The surface this nanobody covers combines an exposed strand, a helix bearing leucines and an arginine, and loops that offer a tryptophan and charged side chains. It belongs to a polymerase beta nucleotidyltransferase domain-containing protein from the Terrabacteria group.

Target sequence: MNTPITDPIQARRALLEAELARYVELLREHYHPEQIILFGSLAEGKIHEWSDIDLLIVKDTDQRYLDRIREVLLLLHPRLGVDIVVYTPREFATMKESNLMVQEEIIAKGKVLYERS

Starting binder: QGQLVESGGGLVQPGGSLRLSCADAGDYFDLYKLAWYRQAPGKERELVARITNNGYAKYADFVKGRFTISRDNAKSTLYLQMNSLKPEDTAMYYCARRLVGSISLDDLYWGQGTRVTVSA

Predicted starting complex, target first:
């Protein structure tokens, strides 16, 4: 049988991109964040069979950090591994100035998927 | 946060099996990435396996095929099924957790460990 050999990396990329598109739409419609930033392997194009979606969400909220993450996960119902960071605008501004991981992984290598006008 | 408590270690012959458990008393188990690490005498801790909050696992190259990591979020418990054990697997085994939203590598929280000894 001459079925094309599907690159597992390409199959994973397609799955990640479909899930990512769904998340952005759900967040825009129901969560109303200030920004959505993709980071990690998908943002860098370094996809493995087990790659996850890594999102930083900027949202003005009074919730405790862990409760923000729970709310987002309940909204998204992810079908694969995800890593969700939710900062307020003030927290994000502070982290951009002071946190090396945020500077290198999110600011330098991240992709802004949504930003409120 | 709650404590991580490992159990299930012991003495086993080569080729034998053990099932390790790690119970988490905290409130946010379903938000954690979880892992098993091990440390043999005189060596640094090394990753054995990790699992995301929704069940996607990755294994160190040396244990693929012999060990299975799993989690039961309803029971707040992480497991490691260890089959075909070798003397090289002798070590203290630690569970660890890291929050799904953590960017910092320093946010890893460790249990106290359980001893696995593989010996004739």
């Amino acid at each position: 049988m001459n079925t094309p050999i599907t690159d597992p990396i390409q199959a994973r990329r397609a799955l990640l991109e479909a899930e990512l598109a769904r998340y952005v739409e759900l967040l825009r419609e129901h969560y109303h964040p200030e920004q959505i930033i993709l980071f990690g392997s998908l943002a860098e194009g370094k996809i493995h069979e087990w790659s996850d979606i890594d999102l930083l969400i900027v949202k003005d909220t009074d919730q405790r950090y862990l409760d923000r993450i729970r709310e987002v996960l309940l909204l998204l119902h992810p079908r694969l591994g995800v890593d969700i960071v939710v900062y307020t605008p003030r927290e994000f501004a502070t982290m951009k100035e002071s946190n090396l991981m945020v500077q290198e992984e999110i600011i330098a290598k991240g992709k802004v998927l949504y930003e409120r006008s | 946060q709650g404590q991580l408590v490992e159990s299930g270690g012991g003495l086993v012959q080569p080729g034998g099996s053990l099932r390790l458990s790690c119970a988490d008393a905290g409130d946010y188990f379903d938000l954690y990435k979880l892992a098993w690490y091990r440390q043999a005498p005189g060596k640094e801790r090394e990753l054995v396996a990790r699992i995301t909050n929704n069940g996607y696992a990755k294994y160190a190259d040396f244990v693929k095929g012999r060990f299975t990591i799993s989690r039961d979020n309803a029971k707040s418990t992480l497991y490691l099924q260890m089959n075909s054990l070798k003397p090289e697997d002798t070590a203290m085994y630690y569970c660890a957790r890291r929050l799904v939203g953590s960017i910092s590598l320093d946010d890893l929280y460790w249990g106290q460990g359980t001893r696995v000894t593989v010996s004739a």

All structures and binding effects here are computed by a model, not measured. Residues are numbered sequentially along each chain, not by an antibody scheme. Each step makes its swaps in the best design so far.

## Step 1: L31Y/L99D/G101L

Binder Leu31 rests on target Leu66 and Arg70, binder Leu99 also touches that leucine, and the binder's Gly101 backbone hydrogen-bonds to target Tyr65. What happens with a ring, an acid and a leucine in their places?

Prediction: Computed binding goes down, and the model cannot place the binder reliably. Crowding or lost nonpolar contact could be responsible.

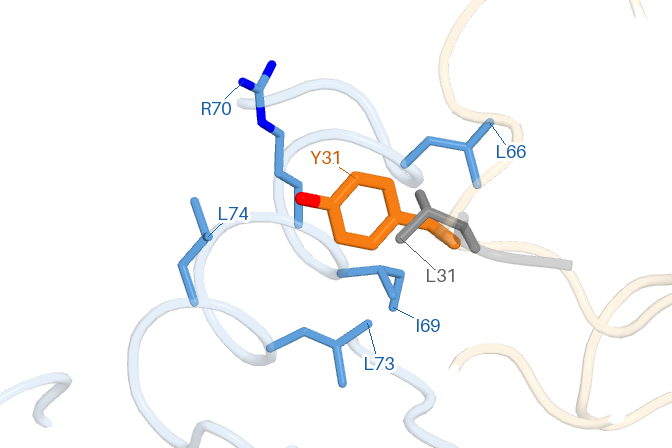
L31Y, with the old side chain gray, the new one orange, and target residues including Leu66, Arg70 and Leu73 blue. Here and below, any dashes link polar atoms that lie close in one sampled model; only those that persist from model to model count as bonds in the text.

## Step 2: Y28F/R50K/G101L

Binder Tyr28 hydrogen-bonds to target Arg64 and touches Leu66 and Arg70, while binder Arg50 grazes target Trp50 and Asp52. How do conservative swaps at both fare alongside G101L?

Prediction: The calculation disfavors the set, again finding no dependable arrangement. G101L is common to both steps, hinting that leucine is too bulky there.

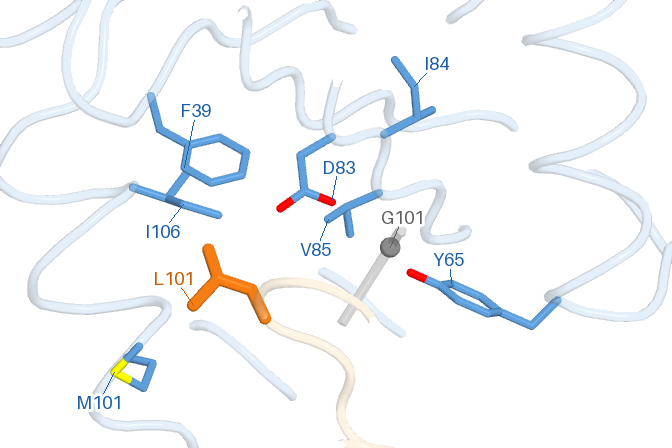
G101L laid onto the earlier pose, near target Tyr65, Ile84 and Val85.

## Step 3: D27T

Binder Asp27, in CDR1, only brushes target Arg70. Does its charge matter?

Prediction: The swap is predicted to be harmless, but is not kept. Threonine brushes the same arginine, suggesting a peripheral position. Elsewhere, one backbone hydrogen bond to the target strand replaces another.

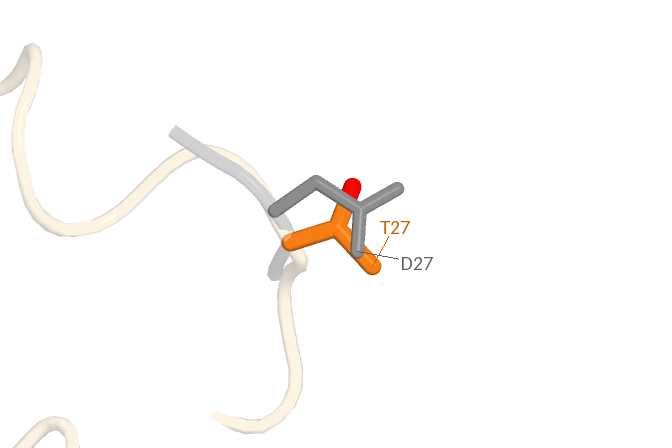
D27T, with no target residue close enough to draw.

## Step 4: Y56F/K58E/G101S

Binder Tyr56 lies against target Arg79 and Leu80, hydrogen-bonding to the former's backbone. Binder Lys58 touches target Trp50, and binder Gly101 bonds to target Tyr65. What follows from removing a hydroxyl, reversing a charge and adding a small side chain?

Prediction: Predicted affinity rises, making this the best design so far. Binder Phe56 stays on target Arg79, binder Glu58 forms a salt bridge with target Arg12, and binder Ser101 nestles against target Tyr65 and Ile69. Charge pairing and a snugger fit may both contribute.

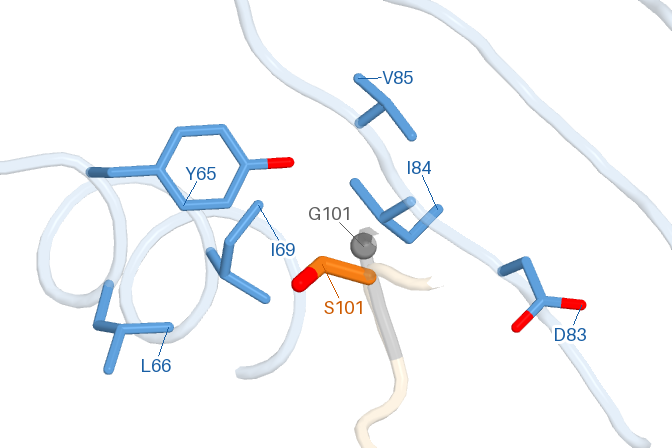
G101S beside target Tyr65, Ile69 and Ile84.

## Step 5: N54Q/F56Q/I103R

Binder Asn54 hydrogen-bonds to the target's Pro78 backbone, and binder Phe56 leans on target Arg79. Binder Ile103 sits on target Phe39, Val85 and Met101. How do flexible polar side chains suit these sites?

Prediction: Computed binding goes down. Binder Arg103 gains salt bridges to target Asp54 and Asp83 but leaves target Val85. The new pairs may not repay the cost of putting charge on a nonpolar patch, and the glutamines may also hurt.

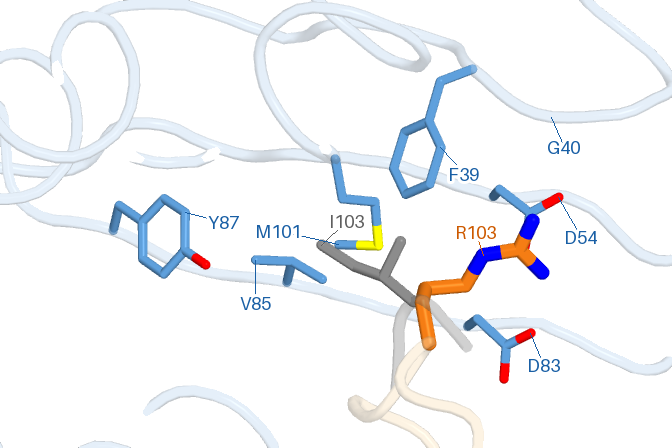
I103R among target Phe39, Asp54, Asp83 and Met101.

## Step 6: D30K

Binder Asp30 makes a salt bridge with target Arg70. What does reversing its charge do?

Prediction: The swap is predicted to be harmful. Lysine finds no lasting partner, and two hydrogen bonds to the target backbone disappear elsewhere. The likely cause is attraction to the arginine turning into repulsion.

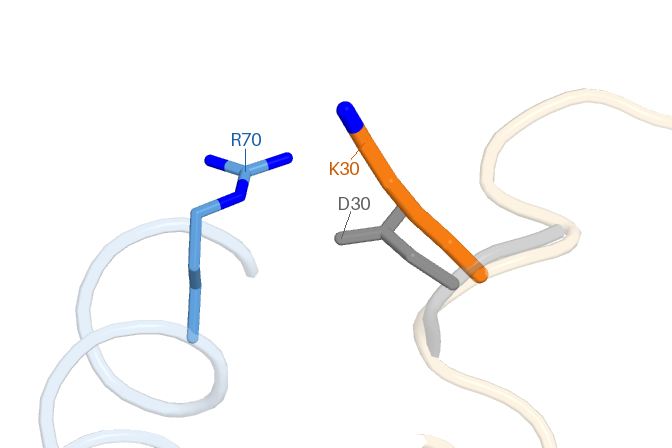
D30K beside target Arg70.

## Step 7: L34M

Binder Leu34 has no consistent contact with the target. Does methionine make a difference?

Prediction: Computed binding holds level, and leucine stays. Methionine also makes no regular contact, which probably explains the indifference.

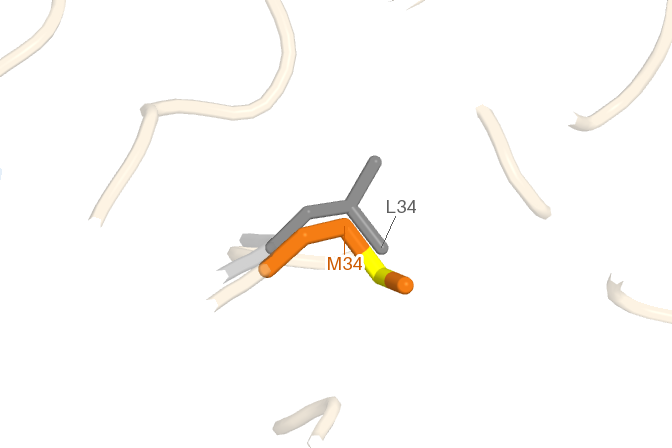
L34M, with no target residue near enough to show.

## Step 8: Y32H/R50K/I103L

Binder Tyr32 has no regular target partner. Binder Arg50 now holds target Trp50 and pairs with target Asp52, close to the target's like-charged Arg12. Binder Ile103 covers the nonpolar patch. What do these modest swaps bring?

Prediction: The calculation favors the set, and all three carry forward. Binder Lys50 keeps the same partners, binder Leu103 touches target Phe39 and Val85, and the histidine remains unengaged. Such similar contacts do not explain the gain.

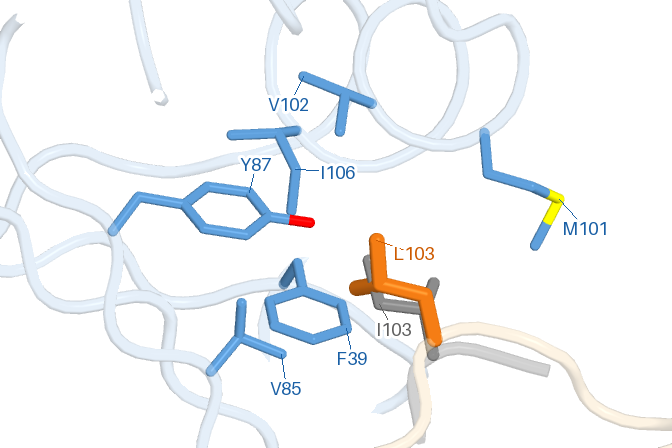
I103L near target Phe39, Val85 and Met101.

## Step 9: F56Y/L99F/S102P

Binder Phe56 rests on target Arg79. Binder Leu99 and Ser102 skim target Asp83, the leucine also grazing target Leu66. What if the hydroxyl returns and CDR3 gains two rings?

Prediction: Predicted affinity is about unchanged, so the set is dropped. The tyrosine stays on the arginine and binder Pro102 meets target Tyr65 and Tyr87, but binder Lys33 releases target Val82. Gains and losses may cancel.

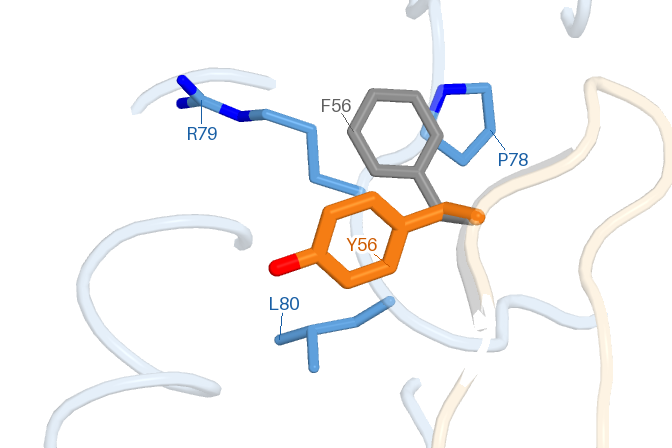
F56Y beside target Pro78, Arg79 and Leu80.

## Step 10: D30P/F56W/V100L

Binder Asp30 pairs with target Arg70, and binder Phe56 touches target Arg79. Binder Val100 fits among target Leu73, Val82 and Ile84, bonding backbone to backbone with the last. How do a proline and two larger side chains fare?

Prediction: Predicted affinity falls steeply. The salt bridge vanishes, and binder Leu100 leaves the strand for target Leu66, while the tryptophan stays on target Arg79. Lost charge pairing and an overfilled pocket are plausible causes.

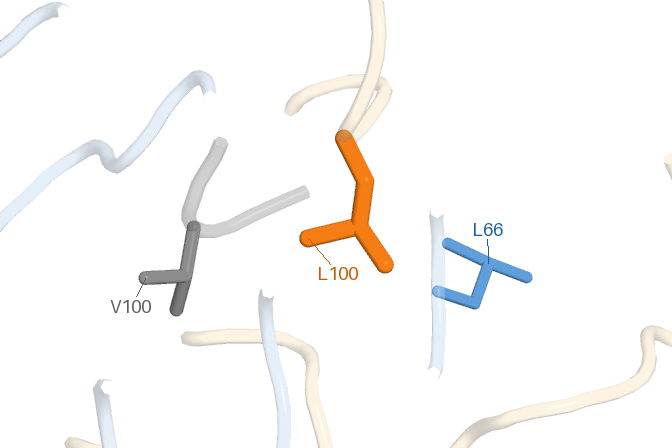
V100L near target Leu66, with the old binder laid onto the new pose.

## Step 11: K50R/R98Q/L103I

Binder Lys50 engages target Trp50 and Asp52, binder Arg98 pairs with target Asp83, and binder Leu103 covers target Phe39 and Val85. What comes of two reversions and a neutral residue at 98?

Prediction: Computed binding hardly moves, and nothing is kept. The restored residues hold the same partners, while the glutamine loses the salt bridge. That bridge seems dispensable here, perhaps because binder Lys33 also pairs with target Asp83.

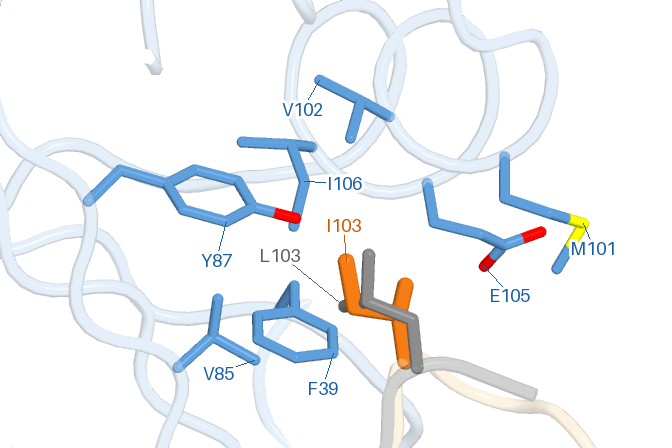
L103I near target Phe39, Val85 and Met101.

## Step 12: L31E/K33I/N54H

Binder Leu31 lies on the target helix, binder Lys33 bridges target Asp52 and Asp83, and binder Asn54 bonds to the target's Pro78 backbone. What if they become acidic, nonpolar and aromatic, respectively?

Prediction: The variant is far less likely to bind, by the model, and has no trustworthy placement. Depriving two acids of their lysine is probably costly, as may be charging a nonpolar contact.

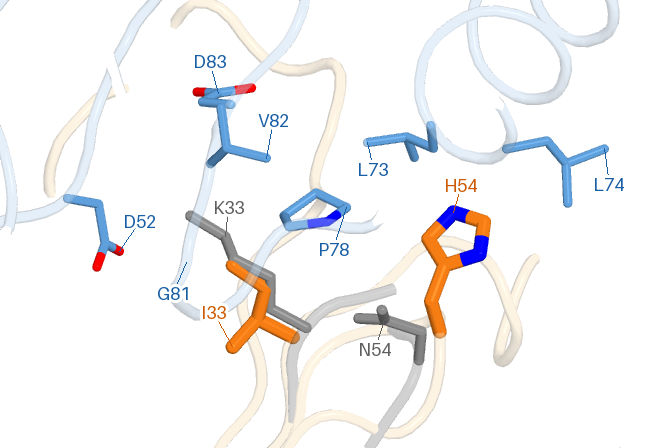
K33I/N54H near target Asp52, Pro78, Val82 and Asp83.

## Step 13: L31F/E58D/L103T

Binder Leu31 touches target Leu66 and Arg70, binder Glu58 reaches target Arg12, and binder Leu103 occupies the nonpolar patch. Do size and shape matter when charges are preserved?

Prediction: The set is strongly disfavored by the calculation, leaving the binder's position uncertain. Phenylalanine may be too bulky, aspartate too short, or threonine too small and polar.

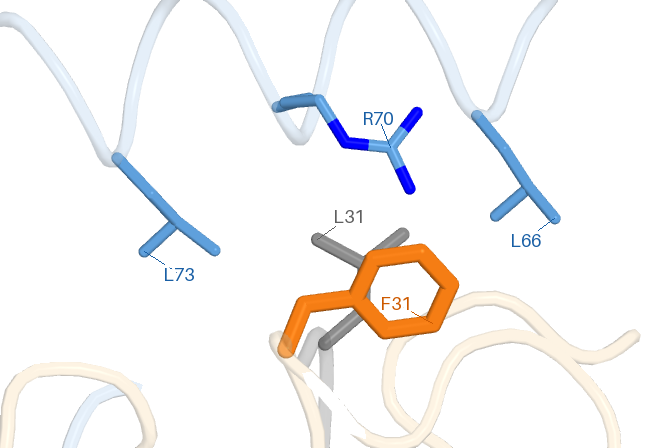
L31F laid onto the earlier pose, beside target Leu66, Arg70 and Leu73.

## Step 14: R98K

Binder Arg98 forms a salt bridge with target Asp83. Does the kind of positive group matter?

Prediction: Computed binding goes up, and the swap joins the best design so far. Lysine keeps the bridge, so the contacts offer no clear explanation. Its smaller tip may fit better.

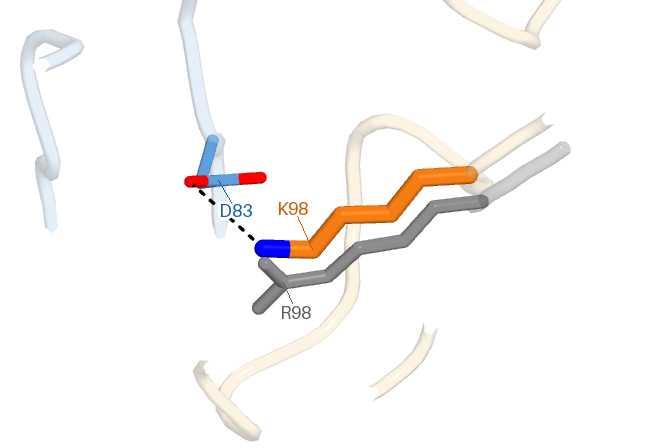
R98K beside target Asp83.

## Step 15: L31W

Binder Leu31 still sits against target Leu66 and Arg70. What does tryptophan do there, with nothing else changed?

Prediction: The swap is predicted to be very harmful, and no convincing complex emerges. The helix surface probably lacks room for a large ring, consistent with the sets containing tyrosine or phenylalanine here.

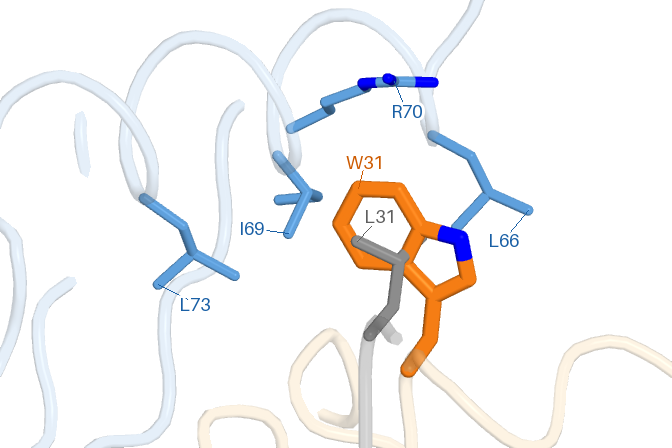
L31W among target Leu66, Ile69, Arg70 and Leu73.

## Step 16: S104D

Binder Ser104 lightly touches target Met101. How is an acid received?

Prediction: Predicted affinity stays about the same, and serine is retained. Aspartate settles against the methionine and neighboring binder leucines add contacts, but its charge finds no partner, which may limit any benefit.

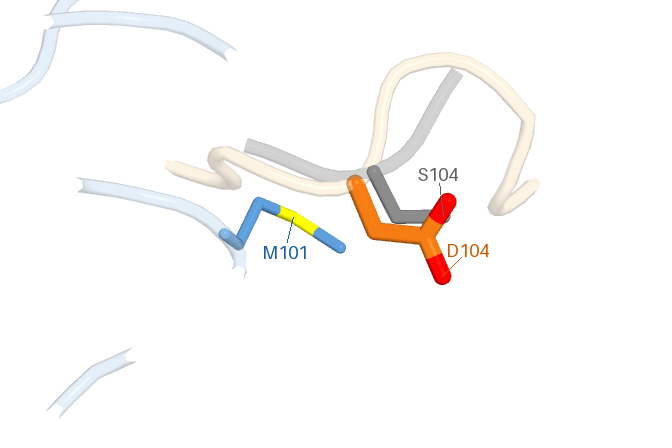
S104D beside target Met101.

## Step 17: E58V/V100L/S101N

Binder Glu58 pairs with target Arg12, binder Val100 grips the target strand, and binder Ser101 touches target Tyr65 and Ile69. What if the acid goes and both CDR3 residues grow?

Prediction: Computed binding drops sharply. The binder shifts, the salt bridge disappears, and the asparagine makes only glancing contact. Binder Leu100 again moves to target Leu66, suggesting a poor fit in valine's place, though V100L is never tested alone.

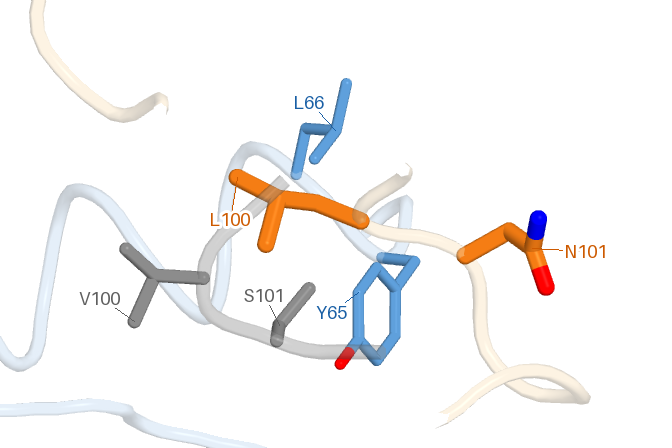
V100L/S101N near target Tyr65 and Leu66, with the old binder laid onto the new pose.

## Step 18: K33Y/F56Q/S104L

Binder Lys33 pairs with target Asp52 and Asp83 and bonds to the target's Val82 backbone. Binder Phe56 touches target Arg79, and binder Ser104 grazes target Met101. How do tyrosine, glutamine and leucine compare?

Prediction: By the model, this variant is much less likely to bind. Tyrosine keeps the backbone bond but neither salt bridge, and glutamine loses touch with the target. Leucine's new contacts with target Phe39, Asp54 and Glu105 apparently cannot compensate.

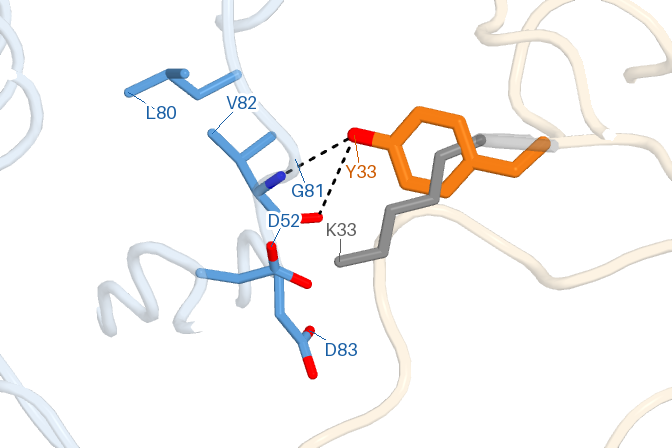
K33Y near target Asp52, Gly81, Val82 and Asp83.

## What the predictions favor

The best design overall comes from step 14: QGQLVESGGGLVQPGGSLRLSCADAGDYFDLHKLAWYRQAPGKERELVAKITNNGFAEYADFVKGRFTISRDNAKSTLYLQMNSLKPEDTAMYYCARKLVSSLSLDDLYWGQGTRVTVSA

It carries Y32H/R50K/Y56F/K58E/R98K/G101S/I103L. Its predicted binding is far better than the starting design's, and the modelled interface is moderately confident.

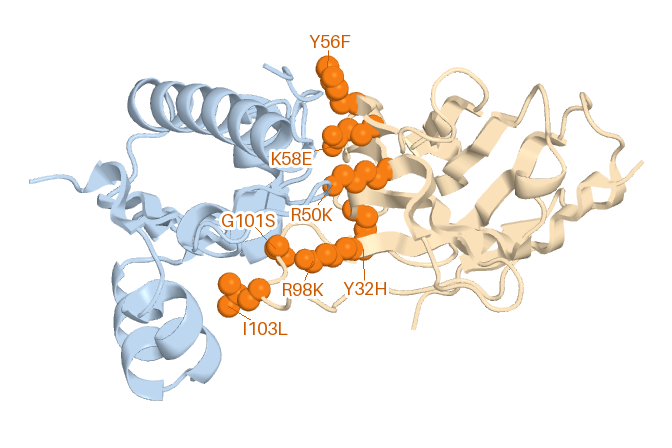
The final complex, with the target pale blue, the binder pale orange, and side chains that differ from the start as orange spheres.

The predictions favor a binder that complements the target's charges. Acids at binder positions 30 and 58 face target Arg70 and Arg12, while lysines at 33, 50 and 98 serve target Asp52 and Asp83.

They also favor modestly sized side chains where the surfaces meet closely: binder Leu31 on the helix, Val100 on the strand, Ser101 beside it, and leucine or isoleucine at 103 on the nonpolar patch. Phenylalanine or tyrosine at binder position 56 suits target Arg79. Binder positions 27, 34 and 104 each tolerate the single swap tried.

The clearest things to avoid, each tested alone, are tryptophan at 31 and lysine at 30. Combined swaps also argue against removing binder Lys33, enlarging 100 or 101 beyond valine and serine, and making 103 polar. Extra contacts alone do not guarantee higher predicted affinity.